# Designing a minibinder against the bacterial PhoP regulatory network protein YrbL

Target sequence: MIVIELTKDLFIAKGADRECYIHPSDNNKVIKVQYNNNINRNQNDLDIYYYDYLKDKDISYSNIANYYGTIETNKGIGLVFDQIKDYNNSLSKSFEDIVTKSTISLEQQNILLDSLSDYLYCNMIVFGDVVLSNILCQEYQKDTYRLIIIDGLGARRFGYKLWLHTHSTIYTKFRIKKQWNKLINNYNSLIK

Starting binder: MSRRERARALFERIVELLEELDARGGNSEDMFKLARAVRALDRGELPDSMEEEVREIWERVRR

In silico complex, binder last:
């Protein structure tokens, strides 16, 4: 069995529940490892469940990071995702960063948000943890951008919401709208 | 009131109940019954027994 070694120089970020590392054998991928083992809430288990559901739907991955499965590491089971980079191979900045620093015009920010909303409705994907730091702004060609959600899909915990997000079309559409309004409220608080 | 209007009103009530029960913490038998009612509405079903069950849950939660 091959166990991937995650070292300090591969470290990217630490969130509330997980650490994120550059994949040592593929610098176009990241590995997320759980360090908080609360049995009622496990972000890796939530992602495995929701991405398995999305795989069955044959969705577009234009605005979310692609998922490549699990891998064994020296820090436990890791989940493998795309590393989101700009066209020049720089790490894409978070949308929170873009908004607070006014790096692109307000008009362009609103166009990107509209496109992301359309993507979520078209693919019936719920954005459960609607913080702007969970969205990266990728410059995939010079002066051409798209928003990519890298974390917080589905729900924040197992329960009736997650079950309905994967079993009911009318509930899913309702949740997409509700979560979108919450995201826009968060966005509006930053642009003032 | 039309069947579509009744379904919409029932859906809104079910969602309101789910959020209230969730805010009280933990899963409950009523939450799973309401989730199944949402699936029935999703399939275009609106049985009288389901409307009565939702009403009974509403009354119990508001007591």
């Amino acid at each position: 069995m091959i166990v991937i070694e995650l070292t300090k120089d591969l470290f990217i970020a630490k969130g509330a529940d997980r650490e994120c590392y550059i994949h040592p054998s593929d610098n176009n991928k990241v590995i997320k490892v759980q360090y908080n083992n609360n049995i009622n809430r496990n972000q890796n288990d939530l992602d495995i469940y929701y991405y398995d559901y999305l795989k069955d739907k044959d969705i577009s991955y234009s605005n979310i990071a692609n998922y490549y499965g699990t891998i064994e590491t020296n820090k436990g089971i890791g989940l493998v995702f795309d590393q989101i980079k700009d066209y020049n191979n720089s790490l894409s900045k978070s949308f929170e960063d873009i908004v607070t620093k006014s790096t692109i015009s307000l008009e362009q920010q609103n166009i990107l948000l509209d496109s992301l909303s359309d993507y979520l409705y078209c693919n019936m994907i719920v954005f459960g943890d609607v913080v702007l730091s969970n969205i990266l702004c990728q410059e995939y060609q010079k002066d051409t951008y798209r928003l990519i959600i890298i974390d917080g899909l589905g729900a924040r915990r197992f329960g009736y919401k997650l079950w309905l997000h994967t079993h009911s079309t009318i509930y899913t559409k309702f949740r997409i709208k509700k979560q979108w309004n919450k995201l826009i409220n968060n966005y509006n608080s930053l642009i003032k | 009131m039309s069947r579509r209007e009744r379904a919409r009103a029932l859906f809104e009530r079910i969602v309101e109940l789910l959020e209230e029960l969730d805010a009280r913490g933990g899963n409950s038998e009523d939450m799973f019954k309401l989730a199944r009612a949402v699936r029935a509405l999703d399939r275009g079903e609106l049985p009288d027994s389901m409307e009565e069950e939702v009403r009974e849950i509403w009354e119990r939660v508001r007591r």

All structures and outcomes here come from computational prediction, not from measurements of binding.

## M to A at position 31, L to A at position 41, D to H at position 42

Problem: What do these helix 2 substitutions do to the starting binder?

Solution: The predicted effect is strongly negative, and no reliable binding pose emerges. Originally, binder M31 rests against target Y160, L41 grazes target I170, and D42 hydrogen-bonds to the target backbone at T169 and I170. Alanines offer less surface and histidine lacks the carboxylate, so several losses may combine.

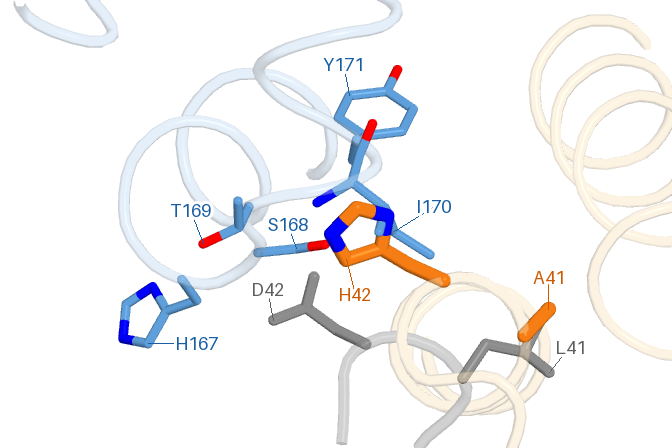
D to H at position 42 and L to A at position 41 near target H167 to Y171, overlaid on the earlier pose, with old side chains gray, new ones orange and target residues blue. Each close-up shows one of several predicted models, with close polar atoms joined by dashes; the discussion ignores those that don't recur across predictions.

## L to M at position 18, E to R at position 19, D to E at position 22

Problem: How does this helix 1 variant fare?

Solution: It underperforms badly in silico, with no trustworthy pose. In the starting binder, L18 and D22 touch target Y160, while E19 and D22 form salt bridges with target K178 and K161, respectively. Arginine at 19 could repel K178, though its effect is not isolated.

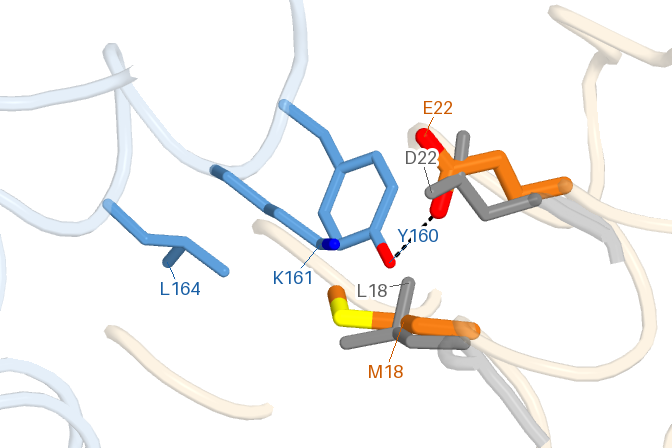
D to E at position 22 and L to M at position 18 beside target Y160, K161 and L164.

## E to N at position 19, D to E at position 42

Problem: What follows from removing one acid and lengthening another?

Solution: The modelled interface deteriorates sharply. Binder N19 trades the salt bridge with target K178 for a hydrogen bond to target K161. Binder E42 hydrogen-bonds to target S168 and T169 but loses I170, and binder L18 and D22 leave target Y160. The contacts gained apparently cannot offset these losses.

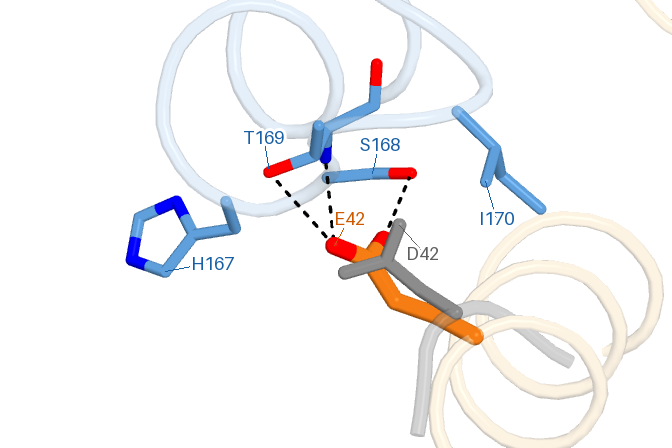
D to E at position 42 near target H167 to I170.

## F to W at position 11, L to K at position 41

Problem: How are a larger ring and a positive charge received?

Solution: This variant is expected to reduce affinity greatly, and its placement is uncertain. Binder F11 originally lies against target I170, Y171 and F174. Tryptophan may crowd that patch, while lysine at 41 would bring charge near the nonpolar I170.

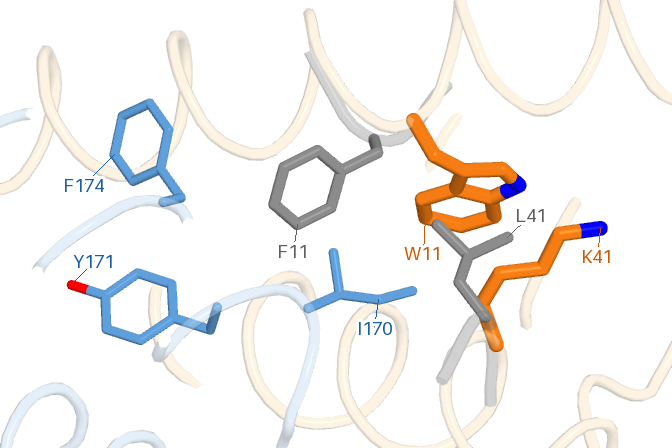
F to W at position 11 and L to K at position 41 by target I170, Y171 and F174.

## E to V at position 19, M to W at position 31

Problem: What happens with a new hydrophobic side chain on each helix?

Solution: The predicted effect is heavily negative, leaving no dependable pose. Valine cannot reproduce binder E19's salt bridge with target K178, and rigid tryptophan may fit against target Y160 less easily than flexible methionine.

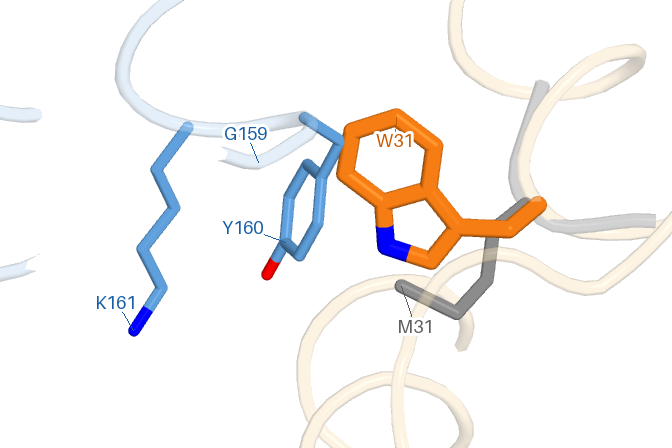
M to W at position 31, overlaid on the earlier pose, near target G159, Y160 and K161.

## L to I at position 18, D to Y at position 42

Problem: Does this pair change the binder's prospects?

Solution: In silico it underperforms by a wide margin and finds no convincing pose. Isoleucine reshapes the side chain that meets target Y160. Tyrosine probably cannot copy the compact D42's hydrogen bonds to the target backbone. The starting binder remains the running best.

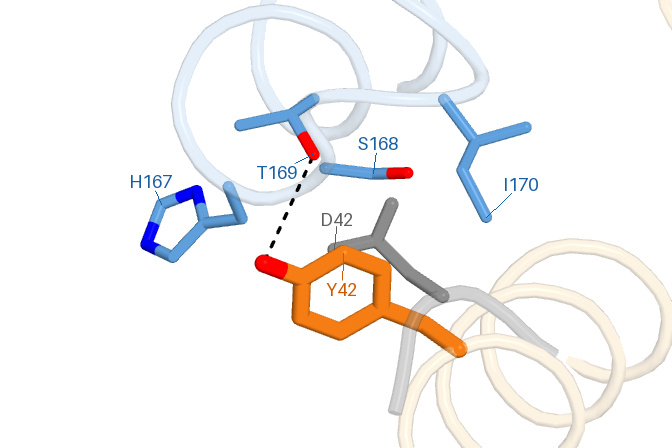
D to Y at position 42 beside target H167 to I170.

## D to E at position 22, L to I at position 41

Problem: What comes of two conservative substitutions?

Solution: The modelled interface improves, and both carry forward into the running best. Binder E22 keeps the contacts with target Y160 and K161, adding a hydrogen bond to Y160 and a salt bridge with target R157, plausibly through its longer reach. Binder I41 sits against target I170, which leucine only brushed. Either substitution could contribute, and the earlier setback involving E22 likely reflects its companions at 18 and 19.

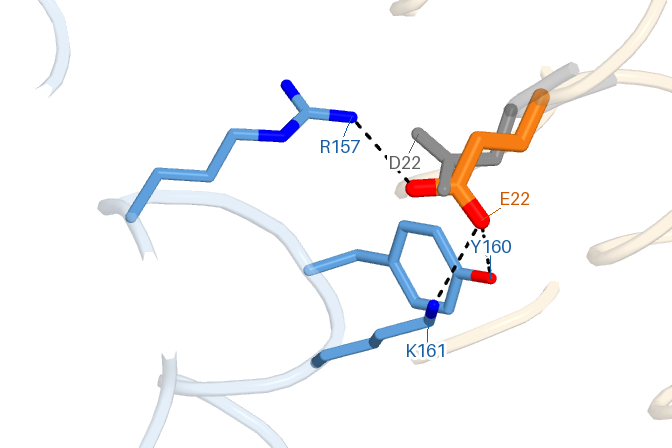
D to E at position 22 with target R157, Y160 and K161.

## E to L at position 22, F to Q at position 32, R to M at position 39

Problem: How does the running best respond to this trio?

Solution: Affinity is expected to fall steeply. Binder L22 still touches target Y160 but cannot form glutamate's salt bridges or hydrogen bond. Binder Q32 gives up phenylalanine's contact with Y160. Binder M39 retains target W163 and H167 and adds S168, but nonpolar contacts slip at binder positions 35, 38 and 41.

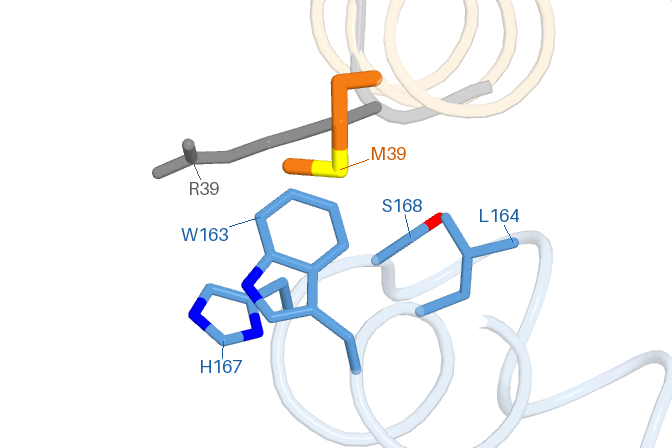
R to M at position 39 near target W163, L164, H167 and S168.

## E to K at position 22, F to Y at position 32

Problem: What results from a charge reversal and an added hydroxyl?

Solution: The variant falls far behind the running best in silico. Binder Y32 stays against target Y160, bonds to its backbone and reaches target W163. However, binder K22 puts positive charge near target K161, where glutamate made a salt bridge, so repulsion is a likely cause.

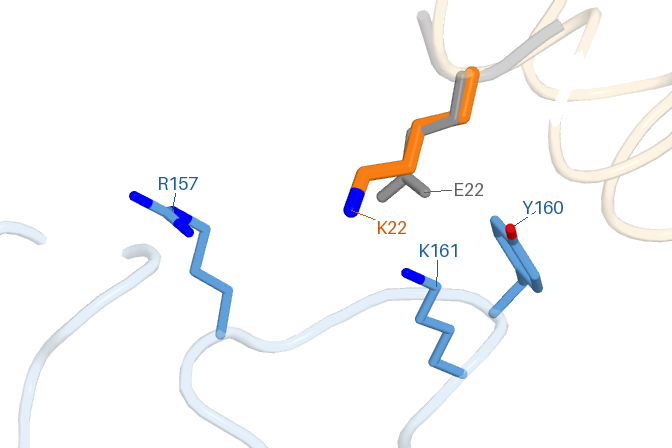
E to K at position 22 beside target R157, Y160 and K161.

## F to L at position 11, E to I at position 22

Problem: How do aliphatic side chains perform at these helix 1 sites?

Solution: The predicted effect is severely negative, and no credible pose remains. Leucine offers target I170, Y171 and F174 less surface than phenylalanine, and isoleucine cannot pair with target R157 or K161. Either loss could matter.

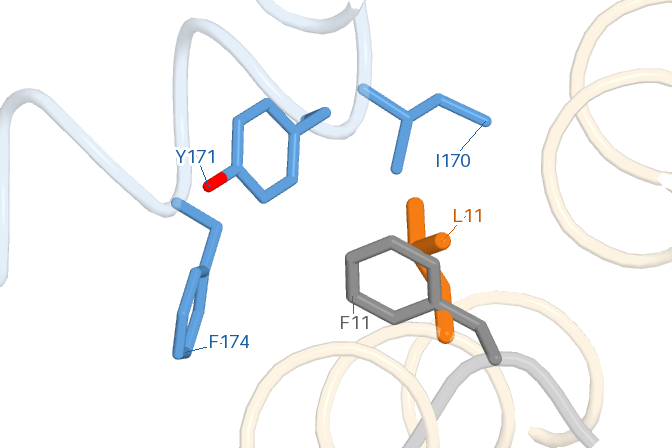
F to L at position 11 by target I170, Y171 and F174.

## L to E at position 18, M to V at position 31, F to Y at position 32

Problem: What happens when these neighbours of target Y160 change together?

Solution: The modelled interface deteriorates markedly. Binder E18 adds hydrogen bonds to target Y160 and Y171, and V31 keeps methionine's contact with Y160, but Y32 has no lasting partner. Contacts also disappear at binder V15, E22 and A35. Placing a charge among aromatic rings may cost more than the new bonds return.

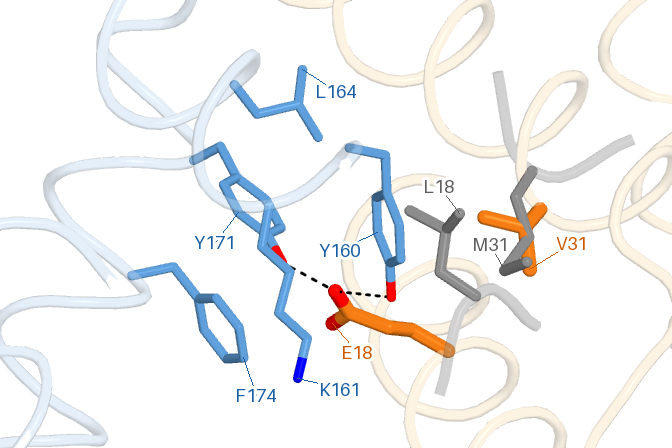
L to E at position 18 and M to V at position 31 near target Y160, K161, L164, Y171 and F174.

## N to S at position 27, R to M at position 36, V to I at position 38

Problem: What is the effect of one loop substitution and two in helix 2?

Solution: This variant is expected to enhance affinity and becomes the running best, with all three retained. The contacts explain little. Binder position 27 still has no stable partner, 36 still skims target W163, and 38 still meets target L164 and Y171. Binder F32 gains W163 while I41 loses target I170. Isoleucine at 38 may simply fill its space better.

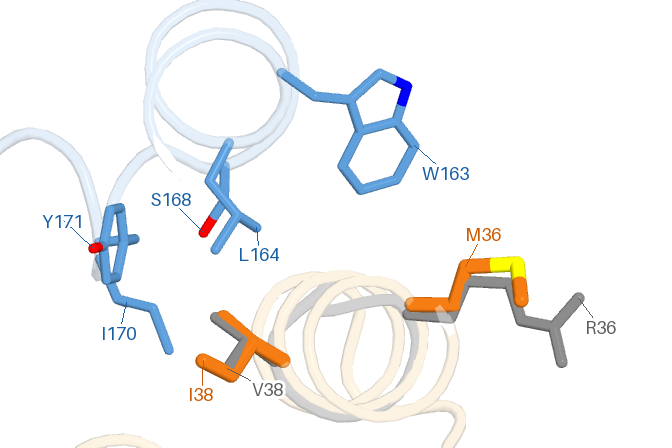
V to I at position 38 and R to M at position 36 near target W163, L164, S168, I170 and Y171.

## A to M at position 35, I to L at position 41

Problem: What follows from enlarging position 35 and restoring leucine at 41?

Solution: The variant outperforms the running best in silico and replaces it. Binder M35 extends alanine's contacts with target W163 and L164 to Y160. Binder L41 and I38 settle against target I170, M36 engages W163, and R39 bonds to the backbone of target H167. Broader hydrophobic coverage seems to outweigh E22 losing its bonds to target Y160 and K161, and F32 leaving W163.

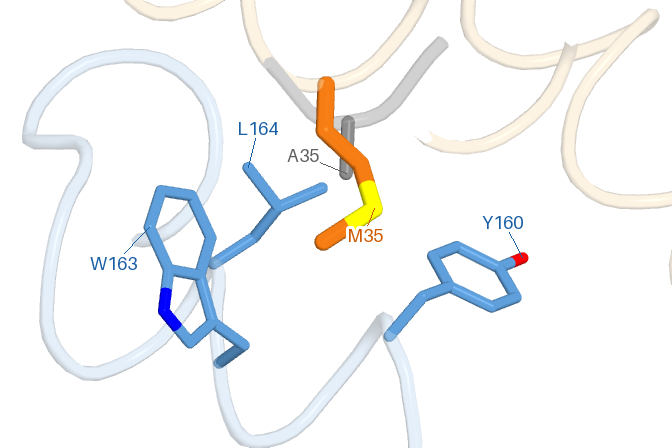
A to M at position 35 with target Y160, W163 and L164.

## V to A at position 15, L to I at position 18, R to L at position 39

Problem: How does this set of nonpolar substitutions compare?

Solution: A large reduction in affinity is predicted. Binder A15 keeps target F174 but loses Y171, and I18 shifts from target Y160 to L164. Binder L39 still touches target W163 and H167 but lacks arginine's backbone hydrogen bond. Binder M36 and I38 also shed contacts, suggesting looser packing despite salt bridges gained at E19 and E22.

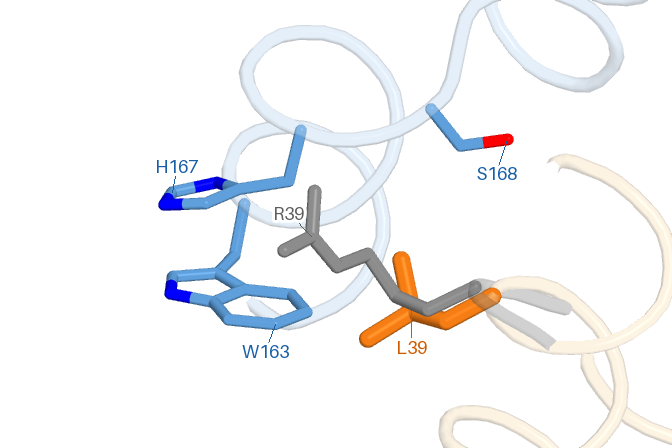
R to L at position 39 beside target W163, H167 and S168.

## L to Y at position 18, I to H at position 38, L to Q at position 41

Problem: What do more polar side chains do here?

Solution: The modelled interface deteriorates greatly, and the binder adopts a different pose. Binder Y18 touches target W163 as well as Y160. Binder H38 abandons target L164, I170 and Y171 to hydrogen-bond with W163, and Q41 loses I170. The hydrophobic patch probably suits these polar groups poorly.

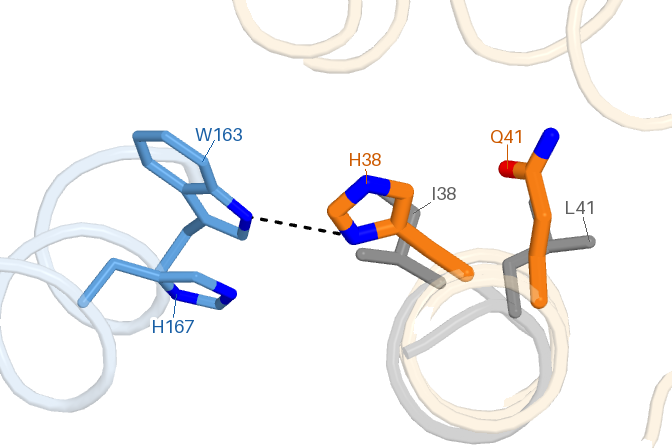
I to H at position 38 and L to Q at position 41 near target W163 and H167, with the old binder overlaid on the new pose.

## What the predictions favor against YrbL

The overall best design is: MSRRERARALFERIVELLEELEARGGSSEDMFKLMMAIRALDRGELPDSMEEEVREIWERVRR

It carries D to E at position 22, N to S at position 27, A to M at position 35, R to M at position 36 and V to I at position 38. It far outperforms the starting binder in silico, with a confidently modelled interface.

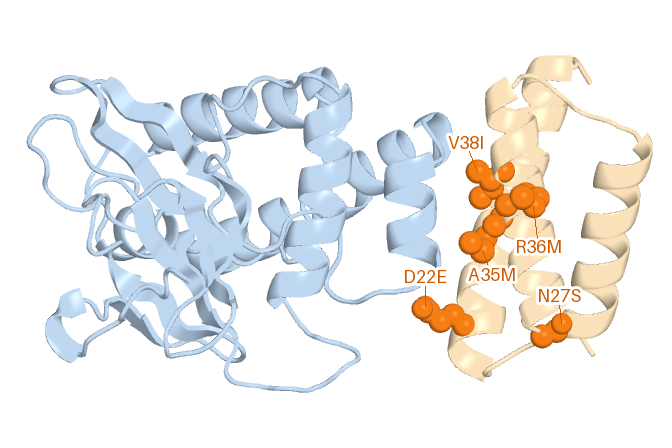
The final complex, with the target pale blue, the binder pale orange and side chains that differ from the start as orange spheres.

The predictions favor hydrophobic coverage of the target's helical surface. Binder F11 and V15 cover target Y171 and F174, while L18 and M31 meet Y160. Binder M35 spans target Y160, W163 and L164, with M36 also on W163. Aliphatic side chains at binder positions 38 and 41 cover target I170, with I38 also reaching L164 and Y171.

Around this core, the models favor binder E19 paired with target K178, R39 bonded to the backbone of target H167, and a short acid, D42, bonded to target S168 and the backbone of T169 and I170. Glutamate suits binder position 22, near positively charged target residues, although its final contact is with Y160.

The predictions discourage removing these acids, enlarging position 42, resizing F11, or placing polar groups at 18, 38 or 41. Because every variant combines substitutions, these individual preferences remain inferences.